Target, the ribonuclease P protein component from Alphaproteobacteria (possibly one domain of it): MTGLETIPKRRDFVLVSTHGRRYAMPGLVLQMRDRGDDAGARLGITASKKIGNAVARNRAKRRLRAVADEYLACHGQPGHDYVLIARYNTNSLEWSALADSLNIALNKVQNTAASDQTATSAKNHRKTDGQKDHSA
Starting binder, a minibinder of 85 residues: QYSEEDEKFAEMIADAIEDGLEKMEKARKENGKKGTYEIYGDDFGYNEDISIKIEQVSDNTLIFTFTIKQNGKTLTVTSTMTYPQ

Predicted structure:
């Protein structure tokens, strides 16, 4: 089984973008959404037009794909969709800086959800509809 | 491969996030803590009515409110983004 499949449908891409957790770092933004299933992790990559022309955007996407293949594939959680957004400075960062950004962002999006549960309650969610009552 | 509609939508979100981050950096330099910005889907060549409100609620936290109009119905979704100072 491959570690990271591609997000296949616009609906899923949109849901990660609008309903996911998100953390910004130098060179990238990482978004994560729990699909609620046990299938493998999936990845989507996009780029802001502020990076430059199509050549620059494609280079940034390739760099993020390479970093994700190395670090997100082994640390991504099953049942989750991830979207990486290339930023205006993605192409100006060295590889190690991009990798550090990804690892920190990944920890933040994954630990923030776990931290909130741990800090708030003992996993009984009958009173903690808060993660849903915030919705829209 | 994604459809062109999917790619345009994803780019619109990426552009809104970059714009919000830029505005937040400016507000931080001016010692301001709050700002509200609206970005409309027309500005990105996307045909659907979408707007994104970006509100800075602290030095490192933004709230995004997406308003999407499709088929005569309006959907409003709110999400949060943080970043290091």
């Amino acid at each position: 089984m491959t570690g990271l499949e591609t997000i296949p449908k616009r609906r899923d891409f949109v849901l990660v973008s609008t309903h996911g957790r998100r953390y910004a770092m130098p060179g990238l933004v990482l978004q994560m959404r729990d699909r609620g299933d046990d299938a493998g992790a999936r990845l989507g990559i996009t780029a802001s037009k502020k990076i430059g022309n199509a050549v620059a955007r494609n280079r940034a996407k390739r760099r993020l794909r390479a970093v994700a293949d190395e670090y997100l594939a082994c640390h991504g959680q099953p049942g989750h969709d991830y979207v990486l957004i290339a930023r205006y400075n993605t192409n100006s960062l060295e590889w190690s800086a991009l990798a550090d950004s990804l690892n920190i962002a990944l920890n933040k999006v994954q630990n923030t959800a776990a931290s909130d549960q741990t800090a708030t309650s003992a996993k009984n969610h009958r009173k903690t509809d808060g993660q849903k009552d915030h919705s829209a | 491969q994604y459809s062109e509609e999917d790619e345009k939508f994803a780019e619109m979100i990426a552009d809104a996030i970059e714009d919000g981050l830029e505005k937040m950096e400016k507000a931080r330099k001016e010692n301001g803590k709050k700002g509200t910005y609206e970005i409309y889907g027309d500005d990105f060549g996307y045909n659907e009515d979408i707007s994104i409100k970006i509100e800075q609620v602290s030095d490192n936290t933004l709230i995004f409110t997406f308003t999407i109009k499709q088929n005569g119905k309006t959907l409003t979704v709110t999400s949060t983004m943080t970043y290091p100072q």

The target is the protein partner of the RNA enzyme that trims precursor tRNAs. The site combines two kinds of surface. One is greasy or neutral: the target's I7, F13, V14, S17 and T18, with the strand residues Y23, A24 and M25 nearby. The other is positively charged: the target's R10, R22, K49, K50, R57 and R87.

The starting binder meets this site mostly with its first helix. There, acids E5, D6, E11, E18, D19 and E22 form salt bridges with the target's arginines and lysines, while F9, A10, I13 and A14 pack between them. Y2, just before the helix, covers the target's T6, I7 and F13, and the third strand runs beside the target's Y23 and A24.

Both the structures and the verdicts on whether a substitution helps, hurts or leaves binding alone come from computation, not from the bench. Every substitution below is in the binder, and each variant is compared with the baseline, the best design so far.

Q: Is predicted binding gained or reduced with A14L and E18K on the first helix, plus F64Y on the second strand?
A: Reduced, and by a large predicted margin; the baseline stays. In the baseline, A14 packs on the target's S48, and E18 forms a salt bridge with the target's R87 while also packing on K50. F64 only grazes the target's R22. The variant has no reliably modelled arrangement, so its new contacts are unknown. A likely reason is that E18K sets a positive charge among positive target residues, but the three substitutions are not separated.

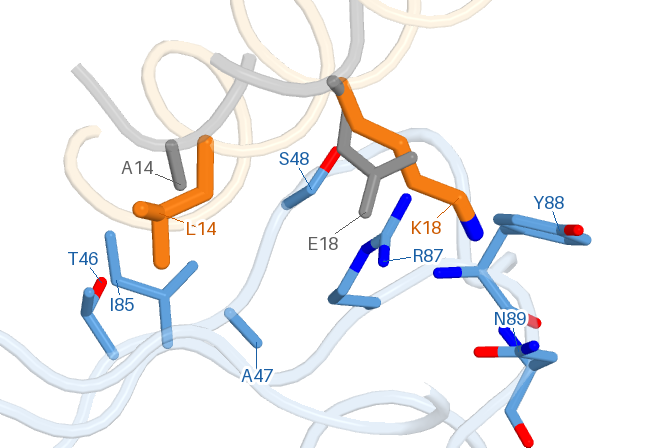
A14L and E18K, with the old side chains in gray, the new ones in orange and the target's residues, including S48, R87 and Y88, in blue; the variant is laid onto the earlier design's pose. Throughout, dashed lines are the polar contacts of just the one model drawn; some don't hold up in repeat predictions, and the text doesn't count them.

Q: Evaluate E5I and L21W, both on the first helix: better, worse or equivalent as a predicted binder?
A: Worse binder, by prediction, so the baseline is kept. E5 starts in a salt bridge with the target's R10, and L21 packs on the target's A24. The model cannot place the variant with confidence. Isoleucine has no charge to offer R10, which may be part of the cost; how much tryptophan contributes is unresolved.

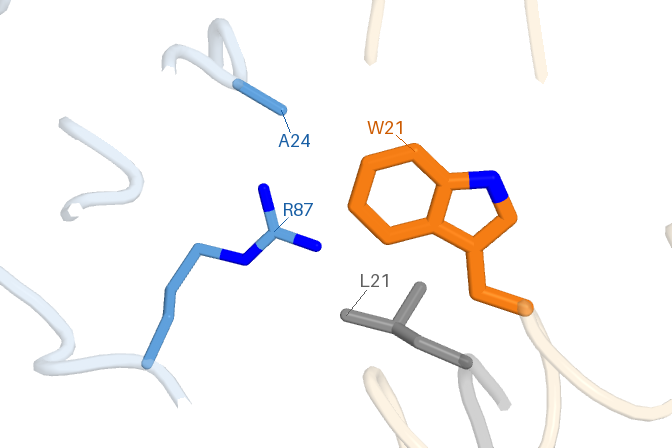
L21W beside the target's A24 and R87.

Q: Is the trio E5D (first helix), E48D (loop) and V77L (third strand) deleterious to predicted binding of the target?
A: No, it is predicted to be neutral, and the baseline does not change. D5 keeps the negative charge but now only brushes the target's R10. L77 packs on the target's T18 and H19, just as V77 does, and position 48 has no steady contact either way. T80 gains a backbone-to-backbone hydrogen bond with the target's R22. Valine and leucine are both greasy, which probably explains why the swap at 77 is tolerated.

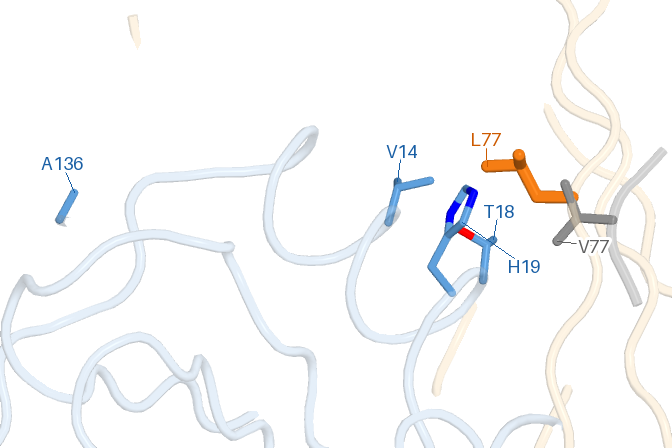
V77L near the target's V14, T18, H19 and A136.

Q: Does the pair D6Y and D15P, both on the first helix, weaken or strengthen predicted binding?
A: It weakens it, according to the prediction; the baseline holds. D6 pairs with the target's R10 through a salt bridge and a hydrogen bond to its backbone. D15 hydrogen-bonds to the target's S48 and to the backbone of K49. No dependable pose emerges for the variant. Proline is a poor fit inside a helix and tyrosine lacks aspartate's charge, so either could plausibly do the damage.

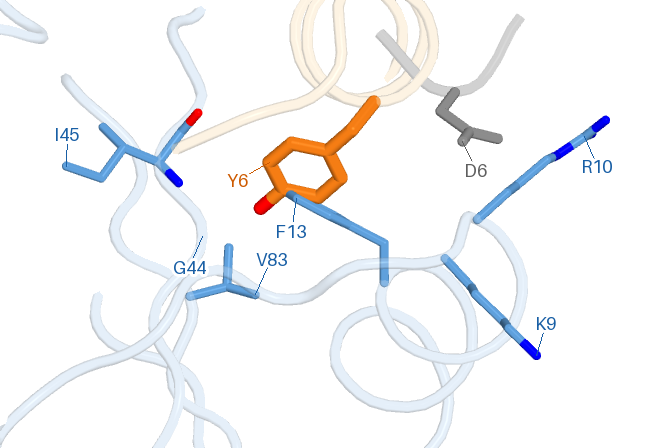
D6Y near the target's K9, R10 and F13, with the variant laid onto the earlier design's pose.

Q: If E5K and E18R were made on the first helix, would you call the result a stronger or weaker predicted binder?
A: Weaker, by prediction, and the baseline remains. Both glutamates begin in salt bridges, E5 with the target's R10 and E18 with the target's R87. The variant's binding arrangement is too uncertain to read. The inference is simple: two acids become two bases facing a basic surface, so attraction probably turns into repulsion. The share of each is unknown.

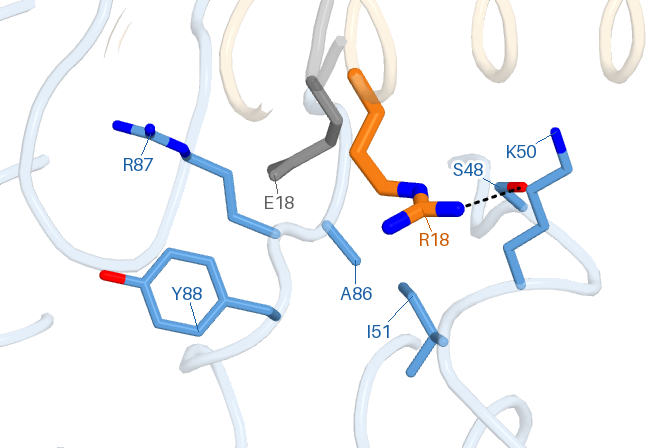
E18R among the target's S48, K50, R87 and Y88.

Q: Is predicted binding gained or reduced with I13T on the first helix and F44H in a loop?
A: Neither; the prediction is about the same, and the baseline stands. I13 packs on the target's S17, whereas T13 only skims it. Position 44 touches the target's K49 lightly before and after. Threonine is smaller and more polar than isoleucine, which fits the thinner contact, yet the loss carries no visible predicted penalty here.

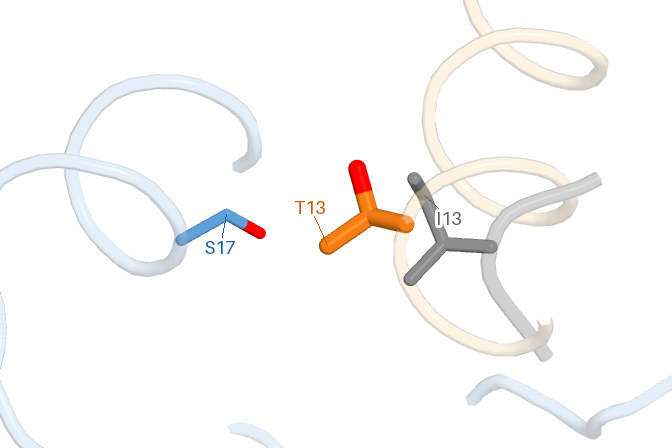
I13T beside the target's S17.

Q: Evaluate A10R and D19T, both on the first helix: better, worse or equivalent?
A: Equivalent, as far as the prediction can tell; no new baseline. R10 of the binder still packs on the target's F13 and T46, and its backbone now hydrogen-bonds to T46. T19 gives up the salt bridge that D19 has with the target's K50, as an uncharged side chain must. Elsewhere, L21 gains packing on the target's R87 while Y2 loses F13. These gains and losses may offset one another.

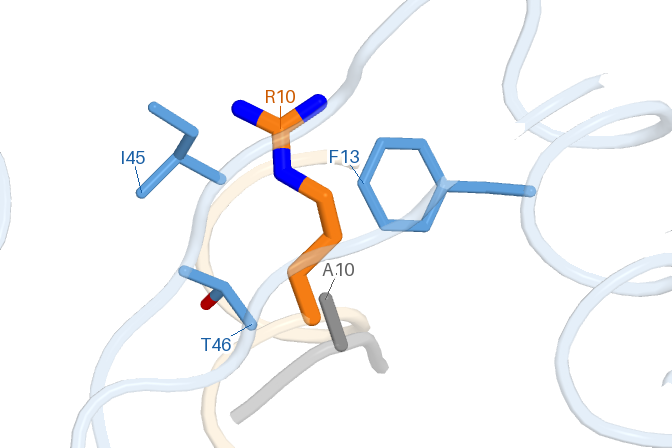
A10R near the target's F13, I45 and T46.

Q: Is A10M on the first helix, together with G45D in a loop, deleterious to predicted binding?
A: No; it is predicted to be advantageous, and this variant becomes the baseline. M10 packs on the target's F13 and T46, as A10 does, and adds a backbone hydrogen bond to T46. D45, where glycine has no steady contact, reaches the target's Y23 and forms a salt bridge with K108. The pose shifts: I54 gains packing on the target's S17 and T18, while S79 loses its hydrogen bond to R22. Larger greasy bulk at 10 and new charge at 45 are both plausible helpers, but they arrive together.

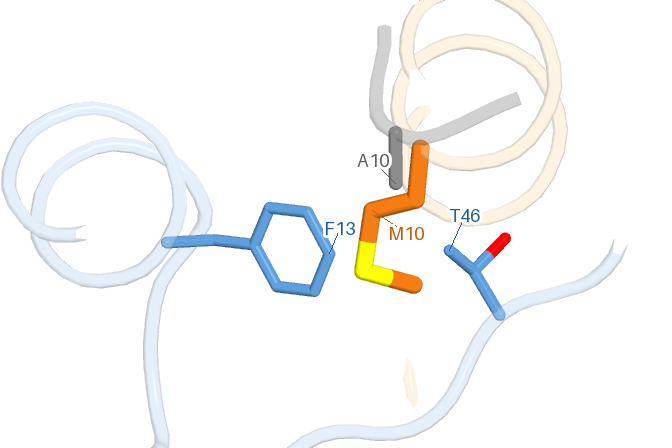
A10M against the target's F13 and T46.

Q: Does M10L on the first helix, with I54M on the first strand, weaken or strengthen predicted binding?
A: It weakens it, by prediction; the baseline is unchanged. L10 keeps every contact listed for M10, so the contacts at 10 do not explain the drop. M54 gives up packing on the target's R22 and takes up V14 instead. D45 also loses its salt bridge with the target's K108, and that lost charge pairing may matter, though neither substitution can be singled out.

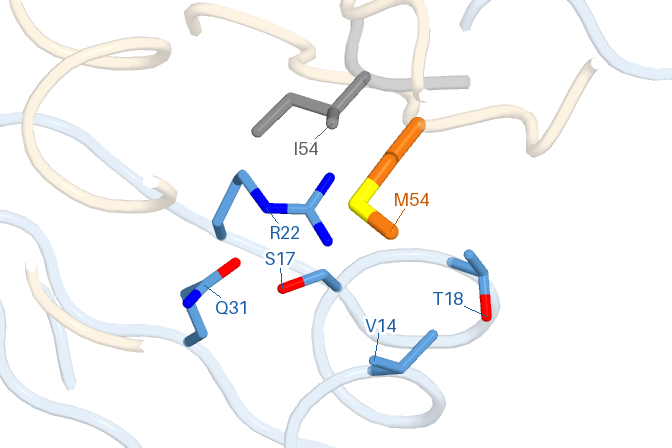
I54M among the target's V14, S17, T18 and R22.

Q: If A14L and E18D were made on the first helix, would the predicted binder be stronger or weaker?
A: Weaker, and far so in the prediction; the baseline survives. A14 packs on the target's A47 and S48, and E18 holds its salt bridge with R87 and a side-chain hydrogen bond to the backbone of Y88. The variant yields no trustworthy pose. Since aspartate keeps the negative charge, lost charge cannot be the reason; leucine's extra bulk at 14 or aspartate's shorter reach at 18 may be.

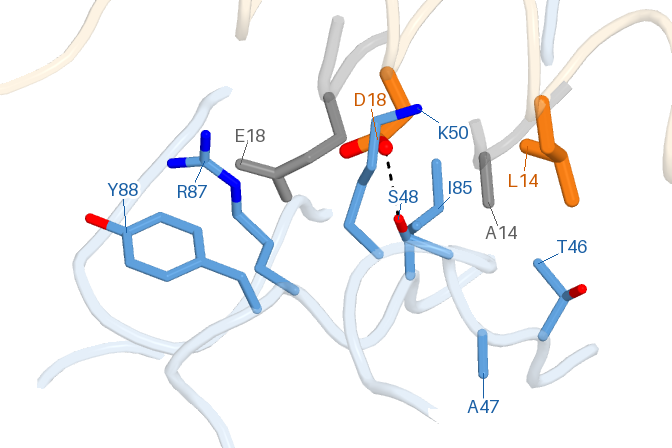
E18D and A14L near the target's T46, A47, S48, K50 and R87.

Q: Is predicted binding gained or reduced with D15H and L21Y on the first helix and E38F in a loop?
A: Gained, according to the prediction, and this variant is the new baseline. H15 packs on the target's K50 but gives up D15's hydrogen bonds to S48 and the backbone of K49. Y21, like L21, only lightly touches the target's A24 and R87, and F38 meets nothing steadily. E22 gains packing on K50, while D45 loses its salt bridge with K108. On balance, the contacts do not explain the improvement.

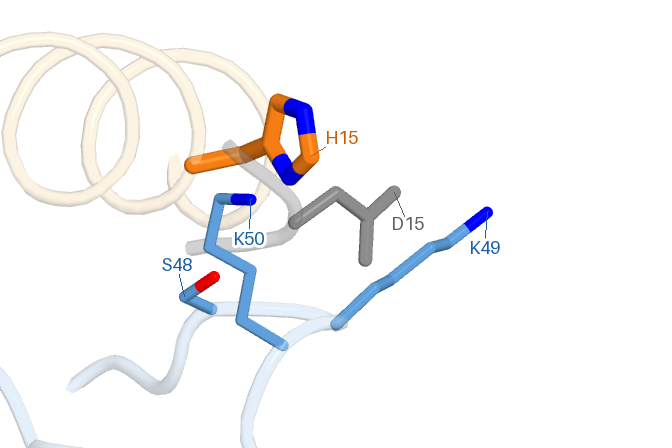
D15H beside the target's S48, K49 and K50.

Q: Evaluate Y2H, in the loop before the helix, with I54K on the first strand: better, worse or equivalent?
A: Worse binder, by a wide predicted margin, so the baseline stays. Y2 packs on the target's T6, I7 and F13 and hydrogen-bonds to the backbone of I7. I54 packs on the target's S17 and R22. The variant's pose cannot be trusted. Lysine at 54 probably repels the target's R22, while histidine offers less greasy surface than tyrosine; the two effects are not told apart.

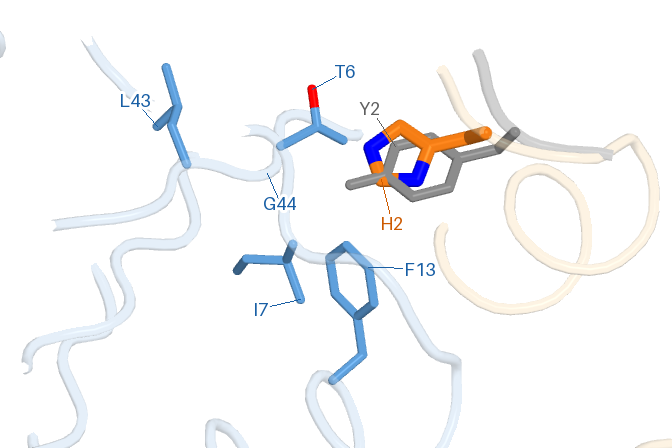
Y2H near the target's T6, I7 and F13, with the variant laid onto the earlier design's pose.

Q: Is F9R on the first helix, alongside E55A on the first strand, deleterious to predicted binding?
A: Yes, strongly deleterious in the prediction; the baseline is retained. F9 packs on the target's R10, F13 and V14, while E55 merely grazes T18. The model offers no firm pose for the variant. Arginine replaces a greasy ring with a positive charge beside the target's own R10, a likely cause, although E55A is not ruled out.

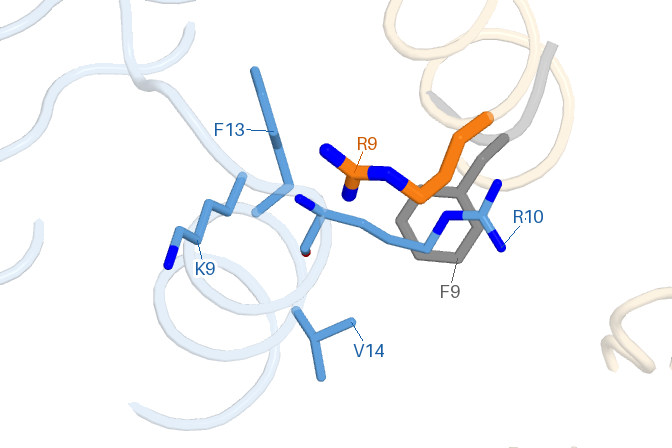
F9R near the target's K9, R10, F13 and V14, with the variant laid onto the earlier design's pose.

Q: Does the pair Y21L and E22I, on the first helix, weaken or strengthen predicted binding?
A: It weakens it greatly, by prediction; the baseline remains. L21 grazes the target's V29 and R87, where Y21 grazes A24 and R87. I22 still packs on the target's K50 but loses E22's salt bridge, since it carries no charge. The pose also shifts, and Y2 loses its packing on the target's F13. The missing salt bridge is a reasonable suspect, but this variant alone cannot divide the blame.

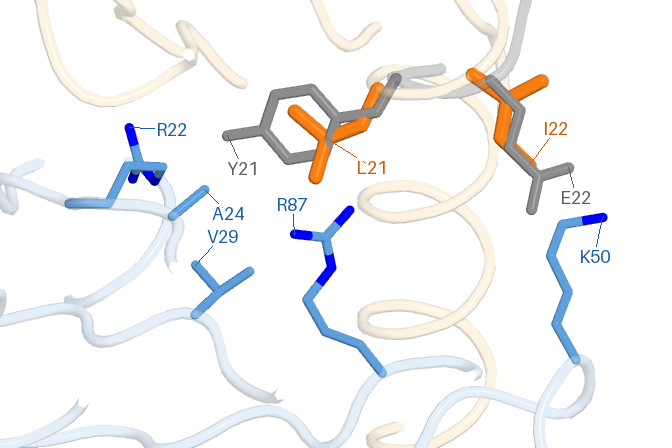
Y21L and E22I near the target's A24, V29, K50 and R87.

Q: If Y2R, before the helix, and D6E, on it, were made, would the predicted binder be stronger or weaker?
A: Weaker, by prediction, and the baseline holds. R2 has no steady contact, so tyrosine's packing on the target's T6, I7 and F13 is gone. E6 keeps the acid's charge but only brushes the target's P8, K9 and R10, without D6's salt bridge. Arginine probably suits the greasy patch poorly; whether the longer acid adds to the harm is unclear.

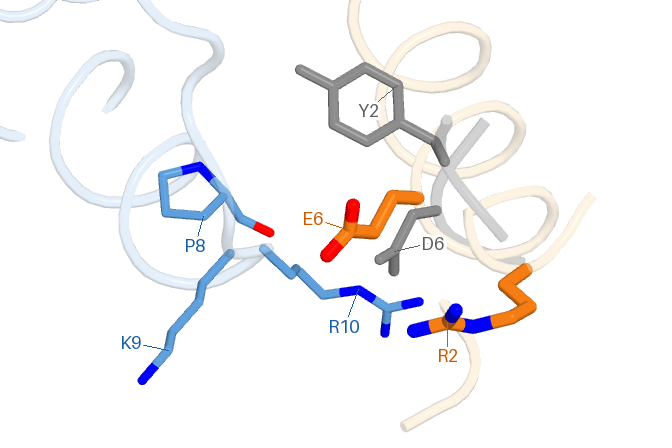
Y2R and D6E near the target's P8, K9 and R10, with the old binder laid onto the new pose.

Q: Is predicted binding gained or reduced with M10I on the first helix and T36Y in a loop?
A: Gained, the prediction says, and this variant takes over as the baseline. I10 repeats M10's contacts: packing on the target's F13 and T46, and a backbone hydrogen bond to T46. Y36 has no steady contact. The pose shifts, however, bringing I13 onto the target's F13 and A14 onto T46. That added packing may underlie the gain, but which substitution brings it about is not settled.

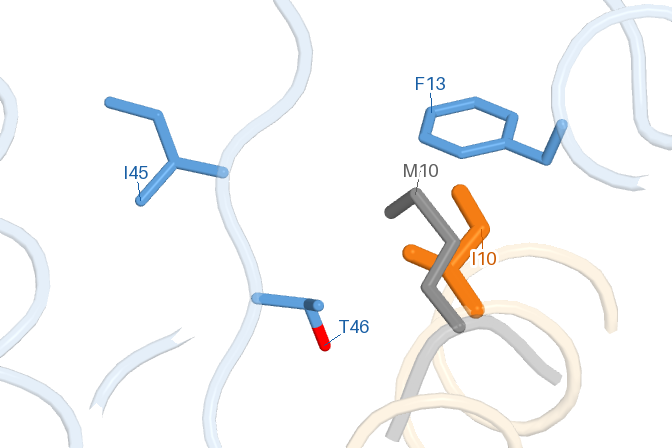
M10I near the target's F13, I45 and T46.

Q: Evaluate Y21L on the first helix with F38V and D43N in loops: better, worse or equivalent?
A: Worse binder, and far worse by prediction; the baseline stays. Y21 packs on the target's R87, whereas L21 only skims A24 and V29. Positions 38 and 43 have no steady contact before or after. The pose shifts, and the backbone hydrogen bonds from E5 to the target's R10 and from I10 to T46 disappear. Losing the aromatic ring beside R87 is a plausible trigger, but three substitutions are in play.

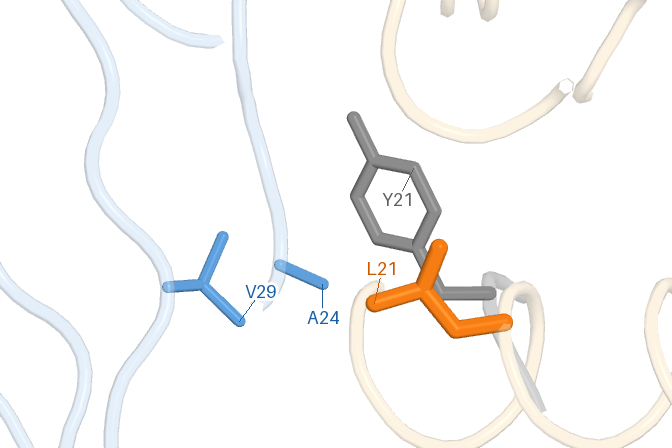
Y21L near the target's A24 and V29, with the old binder laid onto the new pose.

Q: Is F38V with D43N, both in loops, deleterious to predicted binding?
A: No, it is neutral by prediction, and the baseline does not move. V38 touches nothing steadily, as before, and N43 merely grazes the target's R126. Set beside the previous variant, this one is informative: the same two loop substitutions without Y21L cost nothing noticeable. The large predicted loss there therefore traces to replacing tyrosine with leucine at 21.

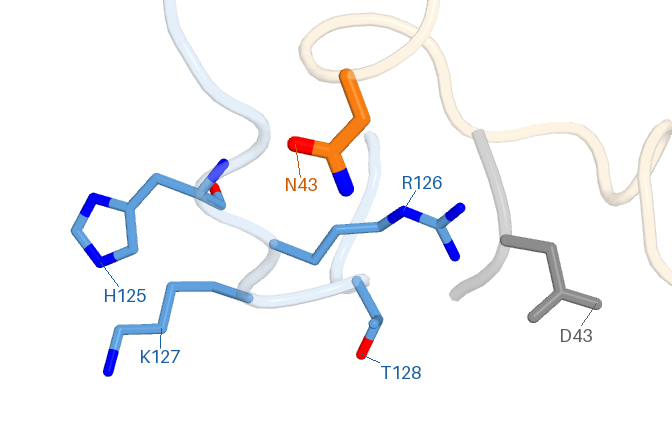
D43N near the target's H125, R126, K127 and T128, with the old binder laid onto the new pose.

Q: Does I10M with H15Y, both on the first helix, weaken or strengthen predicted binding?
A: It weakens it, by prediction, so the baseline is kept. M10 and Y15 hold the same listed contacts as I10 and H15: the target's F13 and T46 for one, K50 for the other. The pose shifts, though. A14 loses its packing on the target's T46 and A47, and E5 loses its backbone hydrogen bond to R10, while N47 gains contact with Y23 and A24. The lost helix packing may outweigh the gain; the two substitutions are not separated.

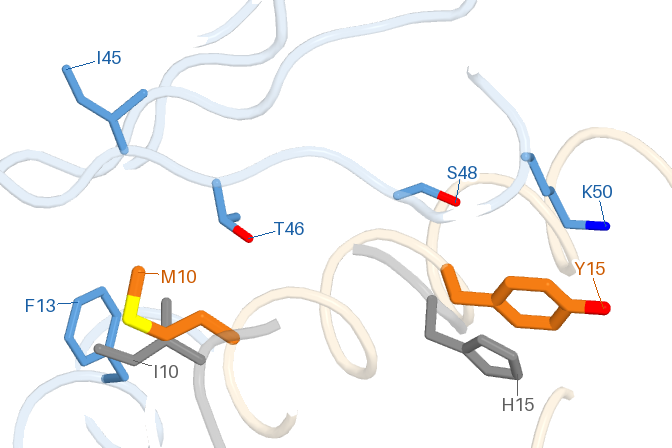
I10M and H15Y near the target's F13, T46, S48 and K50.

The overall best is therefore the baseline that carries A10I, D15H, L21Y, T36Y, E38F and G45D. It is predicted to be far better than the starting binder, with a confidently modelled interface, but whether it binds in reality is unknown.

Final binder: QYSEEDEKFIEMIAHAIEDGYEKMEKARKENGKKGYYFIYGDDFDYNEDISIKIEQVSDNTLIFTFTIKQNGKTLTVTSTMTYPQ

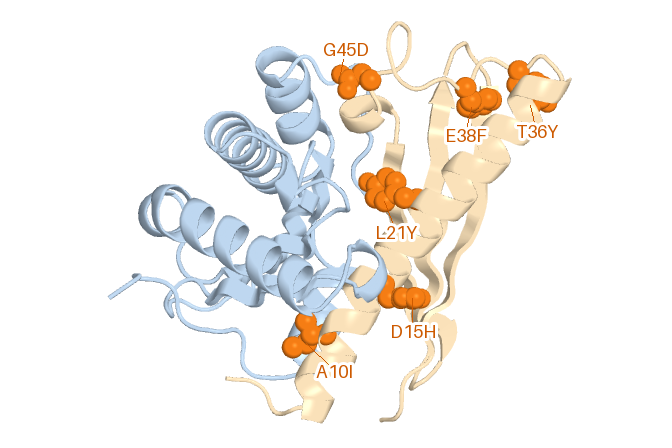
The whole final complex, with the target in pale blue, the binder in pale orange and the side chains that differ from the start as orange spheres.

What does this target want from a binder? The predictions favor a first helix that alternates greasy contacts with acids. Y2 and F9 serve the patch around the target's I7, F13 and V14. Histidine or arginine at 2, and arginine at 9, appear only in losing variants, always with a partner substitution.

Position 10 favors a greasy side chain against the target's F13 and T46. Methionine and then isoleucine appear in improved variants, arginine is tolerated in the starting context, and leucine appears in a weaker one. Position 14 seems to want something small: both leucine variants are predicted to be far worse, though position 18 changes each time.

Acids suit the basic surface. D6 faces the target's R10, E18 faces R87, and E22 faces K50. At 18, lysine, arginine and even aspartate all accompany losses, so both charge and length may count. At 5, aspartate is tolerated, while isoleucine and lysine occur in weaker variants. The acid at 19 looks less critical, since D19T passes without a predicted penalty alongside A10R.

Y21 has the clearest support: leucine there brings a large predicted loss that the loop substitutions do not account for. At 15, histidine belongs to an improved variant, while proline and tyrosine belong to weaker ones. On the first strand, I54 is best left greasy, and lysine beside the target's R22 looks risky. D45 arrives with a gain, but its salt bridge with the target's K108 later disappears; in the final model, E48 makes that pairing.

The predictions advise against adding positive charge along this helix, crowding position 14, or giving up the aromatic residues at 2, 9 and 21.